Mutating a nanobody against a Venturiales thioesterase domain-containing protein

The target is a thioesterase domain-containing protein from Venturiales: MAPAKGINSYLHVDLSQPIEGRIKSLQQEIIASPDYAGFDVSGLKQCKLISASVEKQSSTWELTVTPELCNKSGNLHGGAAATLLDTLTSTAFLTIAKEGFLDAGHVSRALNTTYLRPVPVGSVCRVECEVVAAGKNTAMARGVIYSADGKACVHCAHDKAVFKKAKL

The starting nanobody, numbered sequentially along its chain: QVQLVESGGGLVRTGGSLRLSCAASGSTFAKKSTKWYRQAPGLQREWIATIKSKKPVIYASSVEGRFTGSRENEETVYLYLNNLEPEDTAVYYCEVTDEDTKPKYWGQGTQVTVSS

All structures and effects described here are computed predictions, not measurements, and real binding may differ.

Round 1. The variant with lysine 52 to phenylalanine and proline 56 to arginine, both in CDR2, shows poorer predicted binding than the starting design, which remains the template. In the template, Lys52 forms a salt bridge with target Asp14, and Pro56 rests against Gln28 and Ala32 on a target helix. Phenylalanine cannot keep that charge pair, but the variant cannot be placed reliably, so either mutation could be responsible.

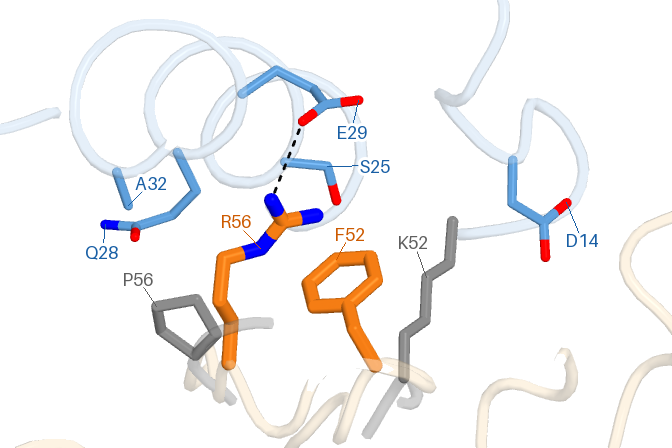
Proline 56 to arginine and lysine 52 to phenylalanine near target Asp14, Gln28 and Ala32, with old side chains gray, new ones orange and target residues blue. These views use one predicted model apiece and draw its polar contacts as dashes; the discussion ignores those that don't recur across predictions.

Round 2. Following serine 33 to glycine, isoleucine 58 to tryptophan and tyrosine 59 to glycine, the target is expected to be bound less well than by the template. Binder Ser33 only grazes target Asp14, Ile58 lies against target Lys24 and Ser25, and the Tyr59 backbone hydrogen-bonds to that same lysine. The variant's position is uncertain. Tryptophan may be too bulky here, and the glycines may loosen the backbone.

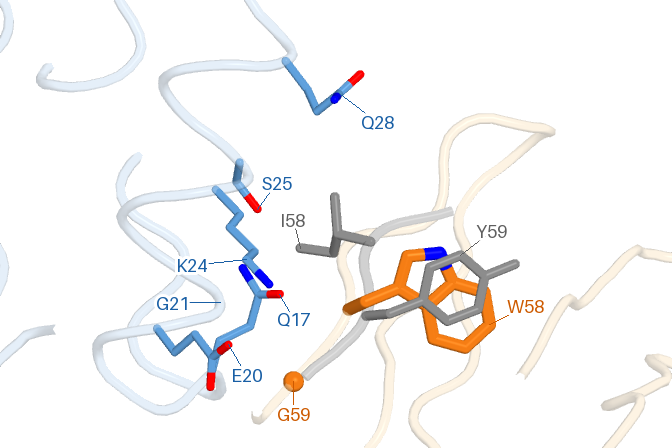
Isoleucine 58 to tryptophan and tyrosine 59 to glycine, laid onto the earlier design's pose beside target Lys24 and Ser25.

Round 3. Lysine 32 to tyrosine with lysine 55 to tyrosine seems to help predicted binding, and the pair becomes the template. Binder residue 32 makes no lasting contact in either form. Tyr55 trades a salt bridge with target Glu29 for a hydrogen bond, and spreads its ring over target Gln28, Glu29, Ala32, Ser33 and Pro34, where the helix ends. That broad contact is the likelier source of the gain. The nanobody also shifts: Lys52 now pairs with target Glu29 and Lys54 reaches target Pro34, while hydrogen bonds to target Ser16 and Gln17 are lost.

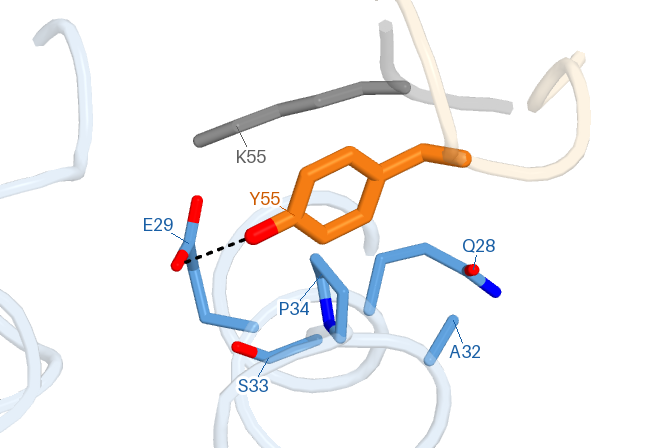
Lysine 55 to tyrosine, with target Gln28, Glu29, Ala32, Ser33 and Pro34.

Round 4. With lysine 35 to valine, tyrosine 55 to leucine and proline 56 to serine, the modelled complex seems much more loosely bound. No dependable arrangement emerges, but we can see what is given up. Valine cannot reproduce the salt bridge from Lys35 in CDR1 to target Asp14, and leucine lacks the ring and hydroxyl that Tyr55 offers target Glu29 and its neighbors.

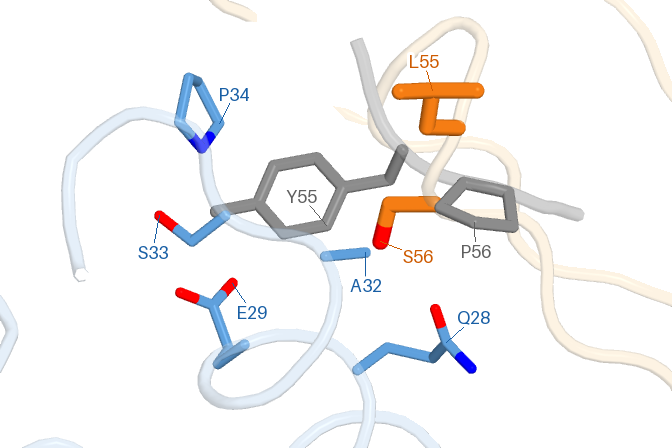
Tyrosine 55 to leucine and proline 56 to serine, near target Glu29, Ala32 and Pro34.

Round 5. The variant carrying threonine 50 to leucine, tyrosine 55 to glycine and proline 56 to serine shows much poorer predicted binding. Thr50 only brushes target Gln17 in this template. The other two mutations remove the ring covering the end of the target helix and the rigid proline beside target Ala32, probably the larger sacrifice, although the variant's placement is too doubtful to tell.

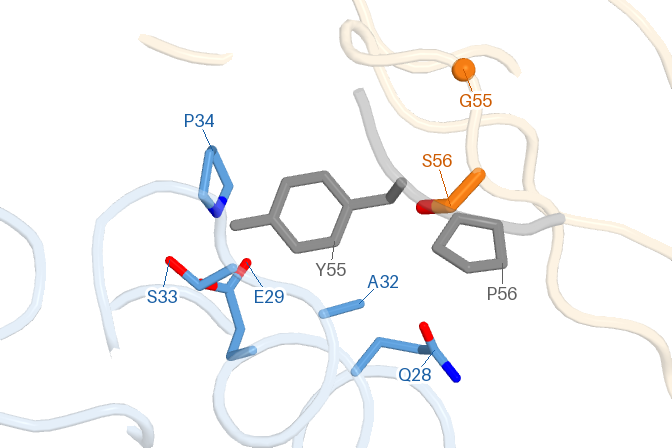
Tyrosine 55 to glycine and proline 56 to serine, superimposed on the earlier design's pose by target Gln28, Ala32 and Pro34.

Round 6. After proline 56 to alanine, isoleucine 58 to leucine and tyrosine 59 to histidine, the target should, by prediction, be bound far less well. Tyr55 is intact, yet the variant finds no convincing position. Ile58 sits against target Lys24, Ser25 and Gln28, and leucine moves its branch point outward, which may suit that surface poorly. Losing Pro56 beside target Ala32, or the ring of Tyr59, could matter as well.

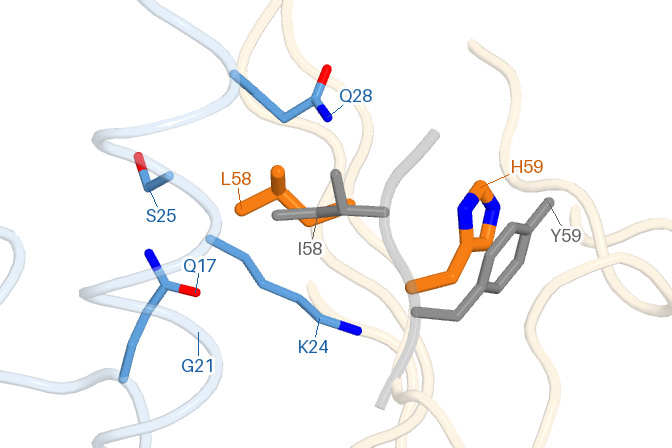
Isoleucine 58 to leucine and tyrosine 59 to histidine, with target Lys24, Ser25 and Gln28.

Round 7. Lysine 31 to glycine together with proline 56 to glycine seems to hurt predicted binding badly, leaving the docking uncertain. Lys31 has no regular partner on the target, so suspicion falls on binder position 56. Glycine there removes the contact with target Ala32 and swaps the most constrained backbone for the most flexible, plausibly unsettling the neighboring Tyr55.

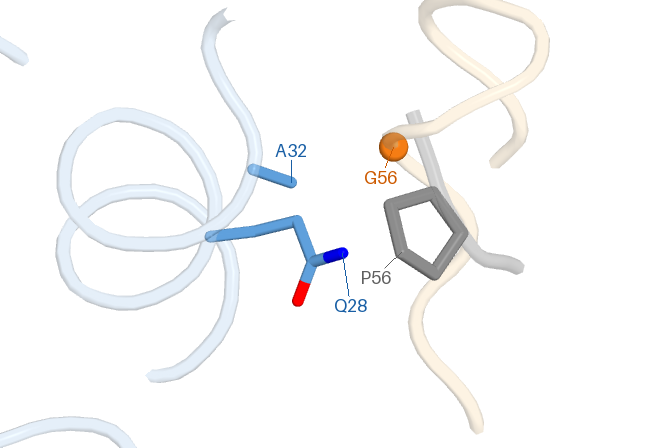
Proline 56 to glycine, beside target Gln28 and Ala32.

Round 8. With tyrosine 55 to glutamine, proline 56 to aspartate and glutamate 99 to aspartate, the computed complex seems far looser. Glu99, in CDR3, makes no sustained target contact. Glutamine can hydrogen-bond but lacks the flat face of Tyr55, and Asp56 might bring a negative charge near target Glu29. These are guesses, since the new geometry is unreliable.

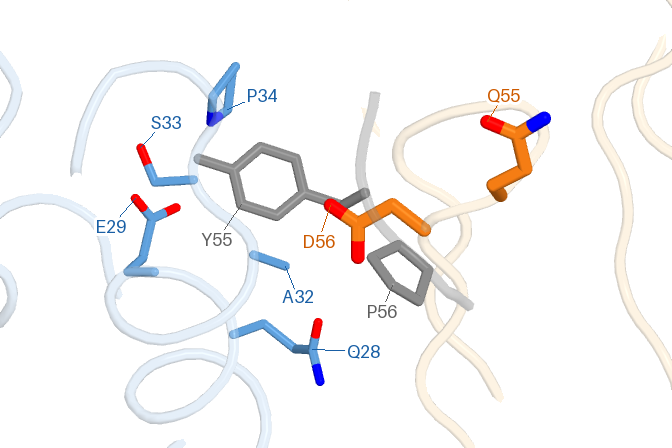
Tyrosine 55 to glutamine and proline 56 to aspartate, overlaid on the earlier design's pose near target Gln28, Glu29 and Ala32.

Round 9. The lysine 54 to serine and tyrosine 55 to glycine variant shows much weaker predicted binding and no trustworthy placement. Both original side chains touch target Pro34, so this strips the CDR2 tip of its hold there. Every variant lacking the newly gained Tyr55 has fared badly, which suggests the ring matters, though it is never replaced alone.

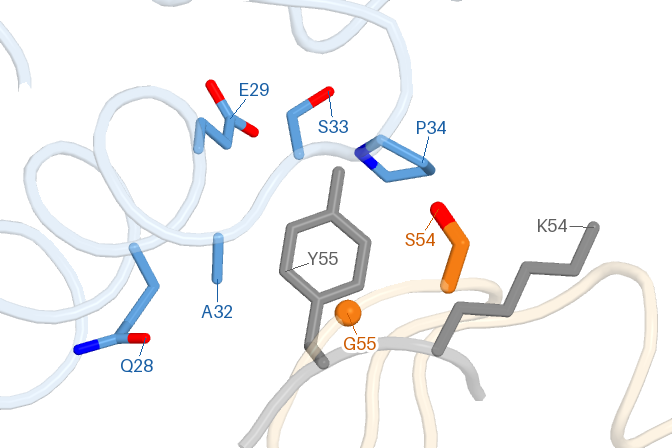
Tyrosine 55 to glycine and lysine 54 to serine, with target Ala32, Ser33 and Pro34.

Round 10. Following alanine 30 to serine, proline 56 to valine and isoleucine 58 to valine, the target is predicted to be bound better, and this becomes the template. Binder residue 30 makes no steady contact. Val56 lies against target Gln28 and Glu29 instead of Ala32, while Val58 keeps target Lys24 and Gln28. Binder Lys35, Tyr37 and Thr50 recover hydrogen bonds to the target's Ser16 and Gln17, although Lys54 leaves target Pro34. Proline is evidently dispensable, and the compact valines may let the nanobody sit better across helix and loop.

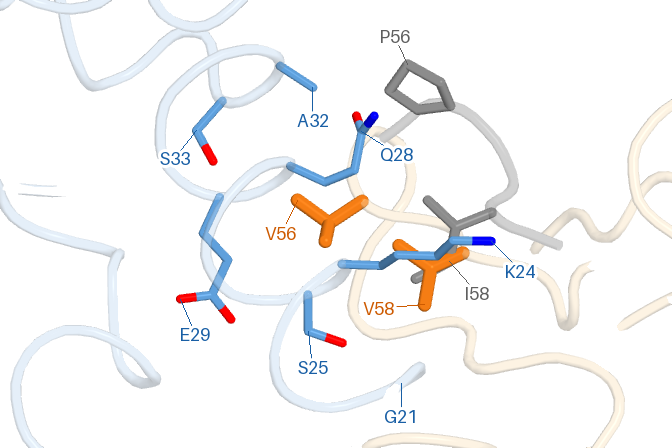
Isoleucine 58 to valine and proline 56 to valine, along target Lys24, Gln28 and Glu29.

Round 11. Serine 33 to tyrosine, glutamate 99 to lysine and aspartate 100 to arginine seem to improve predicted binding, and all three enter the template. Tyr33 lies against target Asp14, which the serine hardly reached. Binder Lys52 gains contact with target His12, including a backbone hydrogen bond, while Tyr37 loses its bond to target Ser16. Neither CDR3 mutation makes a lasting contact, but their positive charge could favor a site bearing several acidic residues, so the ring cannot take sole credit.

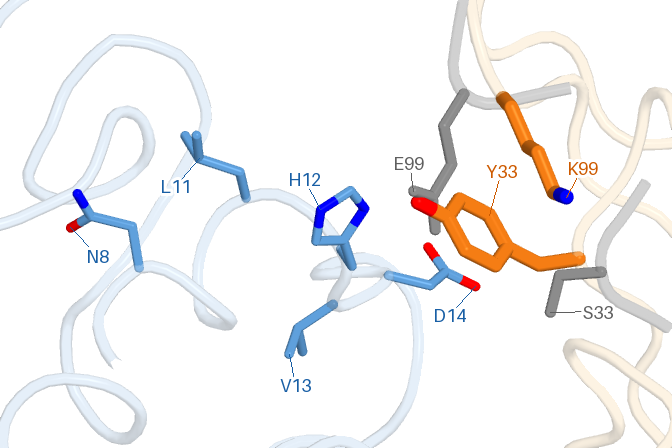
Serine 33 to tyrosine and glutamate 99 to lysine, with target Leu11, His12 and Asp14.

Round 12. With tyrosine 33 to isoleucine and lysine 52 to tyrosine, the predicted complex seems much less tightly bound. Ile33 leaves target Asp14 for Ile7. Tyr52 gives up target His12 and the Glu29 salt bridge, instead hydrogen-bonding to target Asn8, Asp14, Gln17 and Ser25, and binder Thr97 loses its bond to target Ser16. The many new contacts make the result hard to explain, but they evidently do not make up for what is displaced.

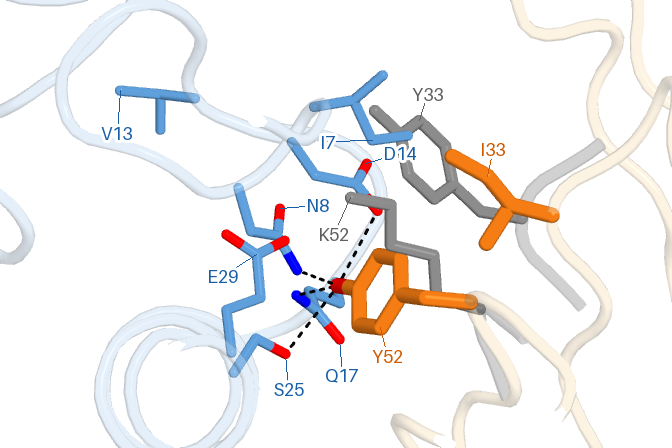
Lysine 52 to tyrosine and tyrosine 33 to isoleucine, among target Ile7, Asn8, Asp14, Gln17 and Ser25.

Round 13. The variant combining tyrosine 33 to lysine, tyrosine 59 to asparagine and threonine 97 to leucine shows far poorer predicted binding. Lys33 does form a salt bridge with target Asp14, and Asn59 keeps the backbone bond to target Lys24. However, Leu97 has no hydroxyl for target Ser16, and binder Lys52 lets go of target His12. An extra charge pair may add little where binder Lys35 already serves the aspartate.

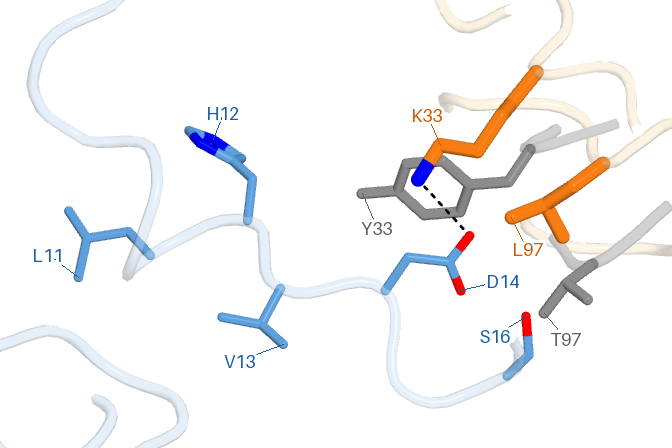
Tyrosine 33 to lysine and threonine 97 to leucine, near target His12, Asp14 and Ser16.

Round 14. Following tyrosine 33 to arginine and tyrosine 59 to tryptophan, the target is expected to be bound much less well. Arg33 touches target Asp14 without forming a salt bridge, and Trp59 preserves the backbone bond to target Lys24. Binder Lys52 slips from target His12 toward Ser25, and Val56 from target Glu29 toward Ala32. Tyr33 may therefore help to hold CDR2 in register, though the tryptophan could also contribute.

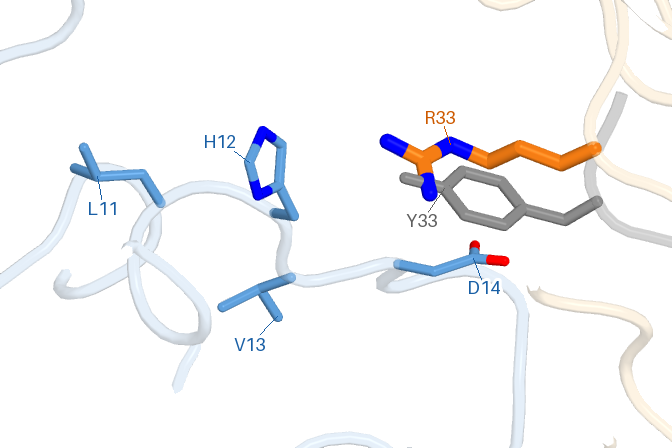
Tyrosine 33 to arginine, beside target His12 and Asp14.

Round 15. Tyrosine 33 to aspartate, valine 56 to leucine and valine 57 to alanine seem to harm predicted binding severely. Asp33 puts a negative charge close to target Asp14, a likely repulsion, and binder Lys52 again loses target His12. Leu56 extends its contact to target Ala32, while binder residue 57 only skims target Gln28 in either form.

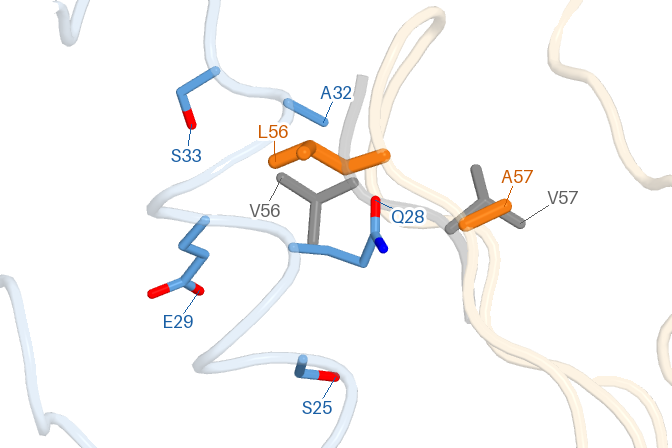
Valine 56 to leucine and valine 57 to alanine, with target Gln28, Glu29 and Ala32.

Round 16. With lysine 52 to asparagine and valine 56 to asparagine, the modelled complex seems more tightly bound, making this the template. Asn52 abandons target His12 and the Glu29 salt bridge for a hydrogen bond to target Ser25. Asn56 keeps contact with target Gln28 and hydrogen-bonds to target Glu29 and the Ser25 backbone. Short amides appear well matched to this polar helix face. Binder Tyr33 takes over the contact with target His12, and Lys104 replaces Lys35 and Thr97 as the partner of target Ser16.

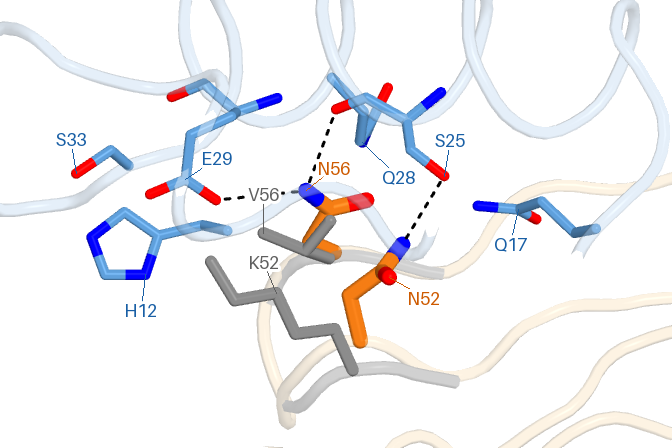
Valine 56 to asparagine and lysine 52 to asparagine, with target Ser25, Gln28 and Glu29.

Round 17. The asparagine 56 to histidine, valine 58 to threonine and lysine 104 to serine variant shows much poorer predicted binding. His56 still hydrogen-bonds to target Glu29 and reaches Ala32, but loses the target's Ser25 backbone. Thr58 adds a hydrogen bond to that serine. Ser104 no longer reaches target Ser16, although binder Thr97 steps back in. These near-even exchanges do not readily explain so large a drop.

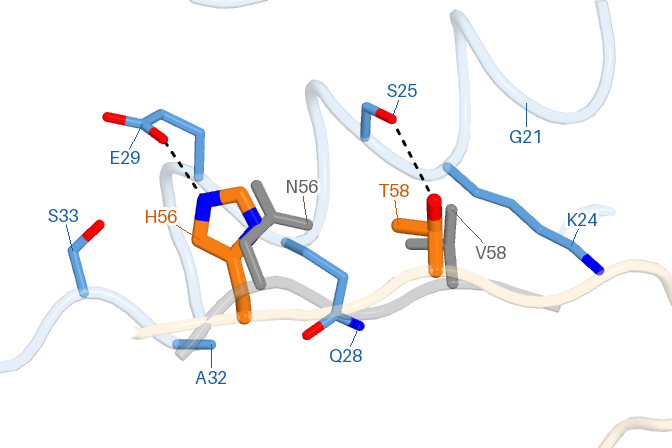
Valine 58 to threonine and asparagine 56 to histidine, near target Lys24, Ser25, Gln28 and Glu29.

The best design is the round 16 template, which carries the mutations of rounds 3, 10, 11 and 16. It has a confidently modelled interface and far better predicted binding than the start.

Its sequence is: QVQLVESGGGLVRTGGSLRLSCAASGSTFSKYYTKWYRQAPGLQREWIATINSKYNVVYASSVEGRFTGSRENEETVYLYLNNLEPEDTAVYYCEVTDKRTKPKYWGQGTQVTVSS

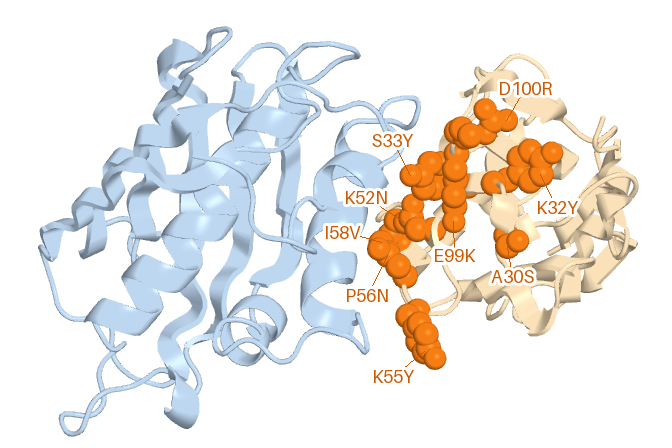
The whole final complex, target pale blue and nanobody pale orange, with side chains that differ from the start as orange spheres.

The predictions favor a binder that spans the target's helix from Glu20 to Ala32 and the adjoining stretch from Leu11 to Pro18. Framework residues, never mutated here, hold one end of the helix: Trp47 covers target Pro18, Glu20 and Gly21, Ser61 hydrogen-bonds to target Glu20 and Lys24, and Glu64 pairs with that lysine, as does the Tyr59 backbone through a hydrogen bond. Further along, the favored binder has a compact valine at 58, short amides at 52 and 56 for target Ser25 and Glu29, and a tyrosine at 55 against target Pro34.

On the other side, the predictions favor binder Tyr33 lying over target His12 and Asp14 and bonding to the Leu11 backbone, with Lys35 supplying the positive charge for target Asp14. Binder Thr50 and Lys104 provide polar partners for target Gln17 and Ser16.

They argue against replacing the tyrosines at binder positions 33, 55 or 59, putting aromatic rings at 52, enlarging 58, placing glycine in CDR2, or setting an acid beside target Asp14. Since every mutation came with others, these are tendencies, and an added contact or salt bridge does not by itself mean better predicted binding.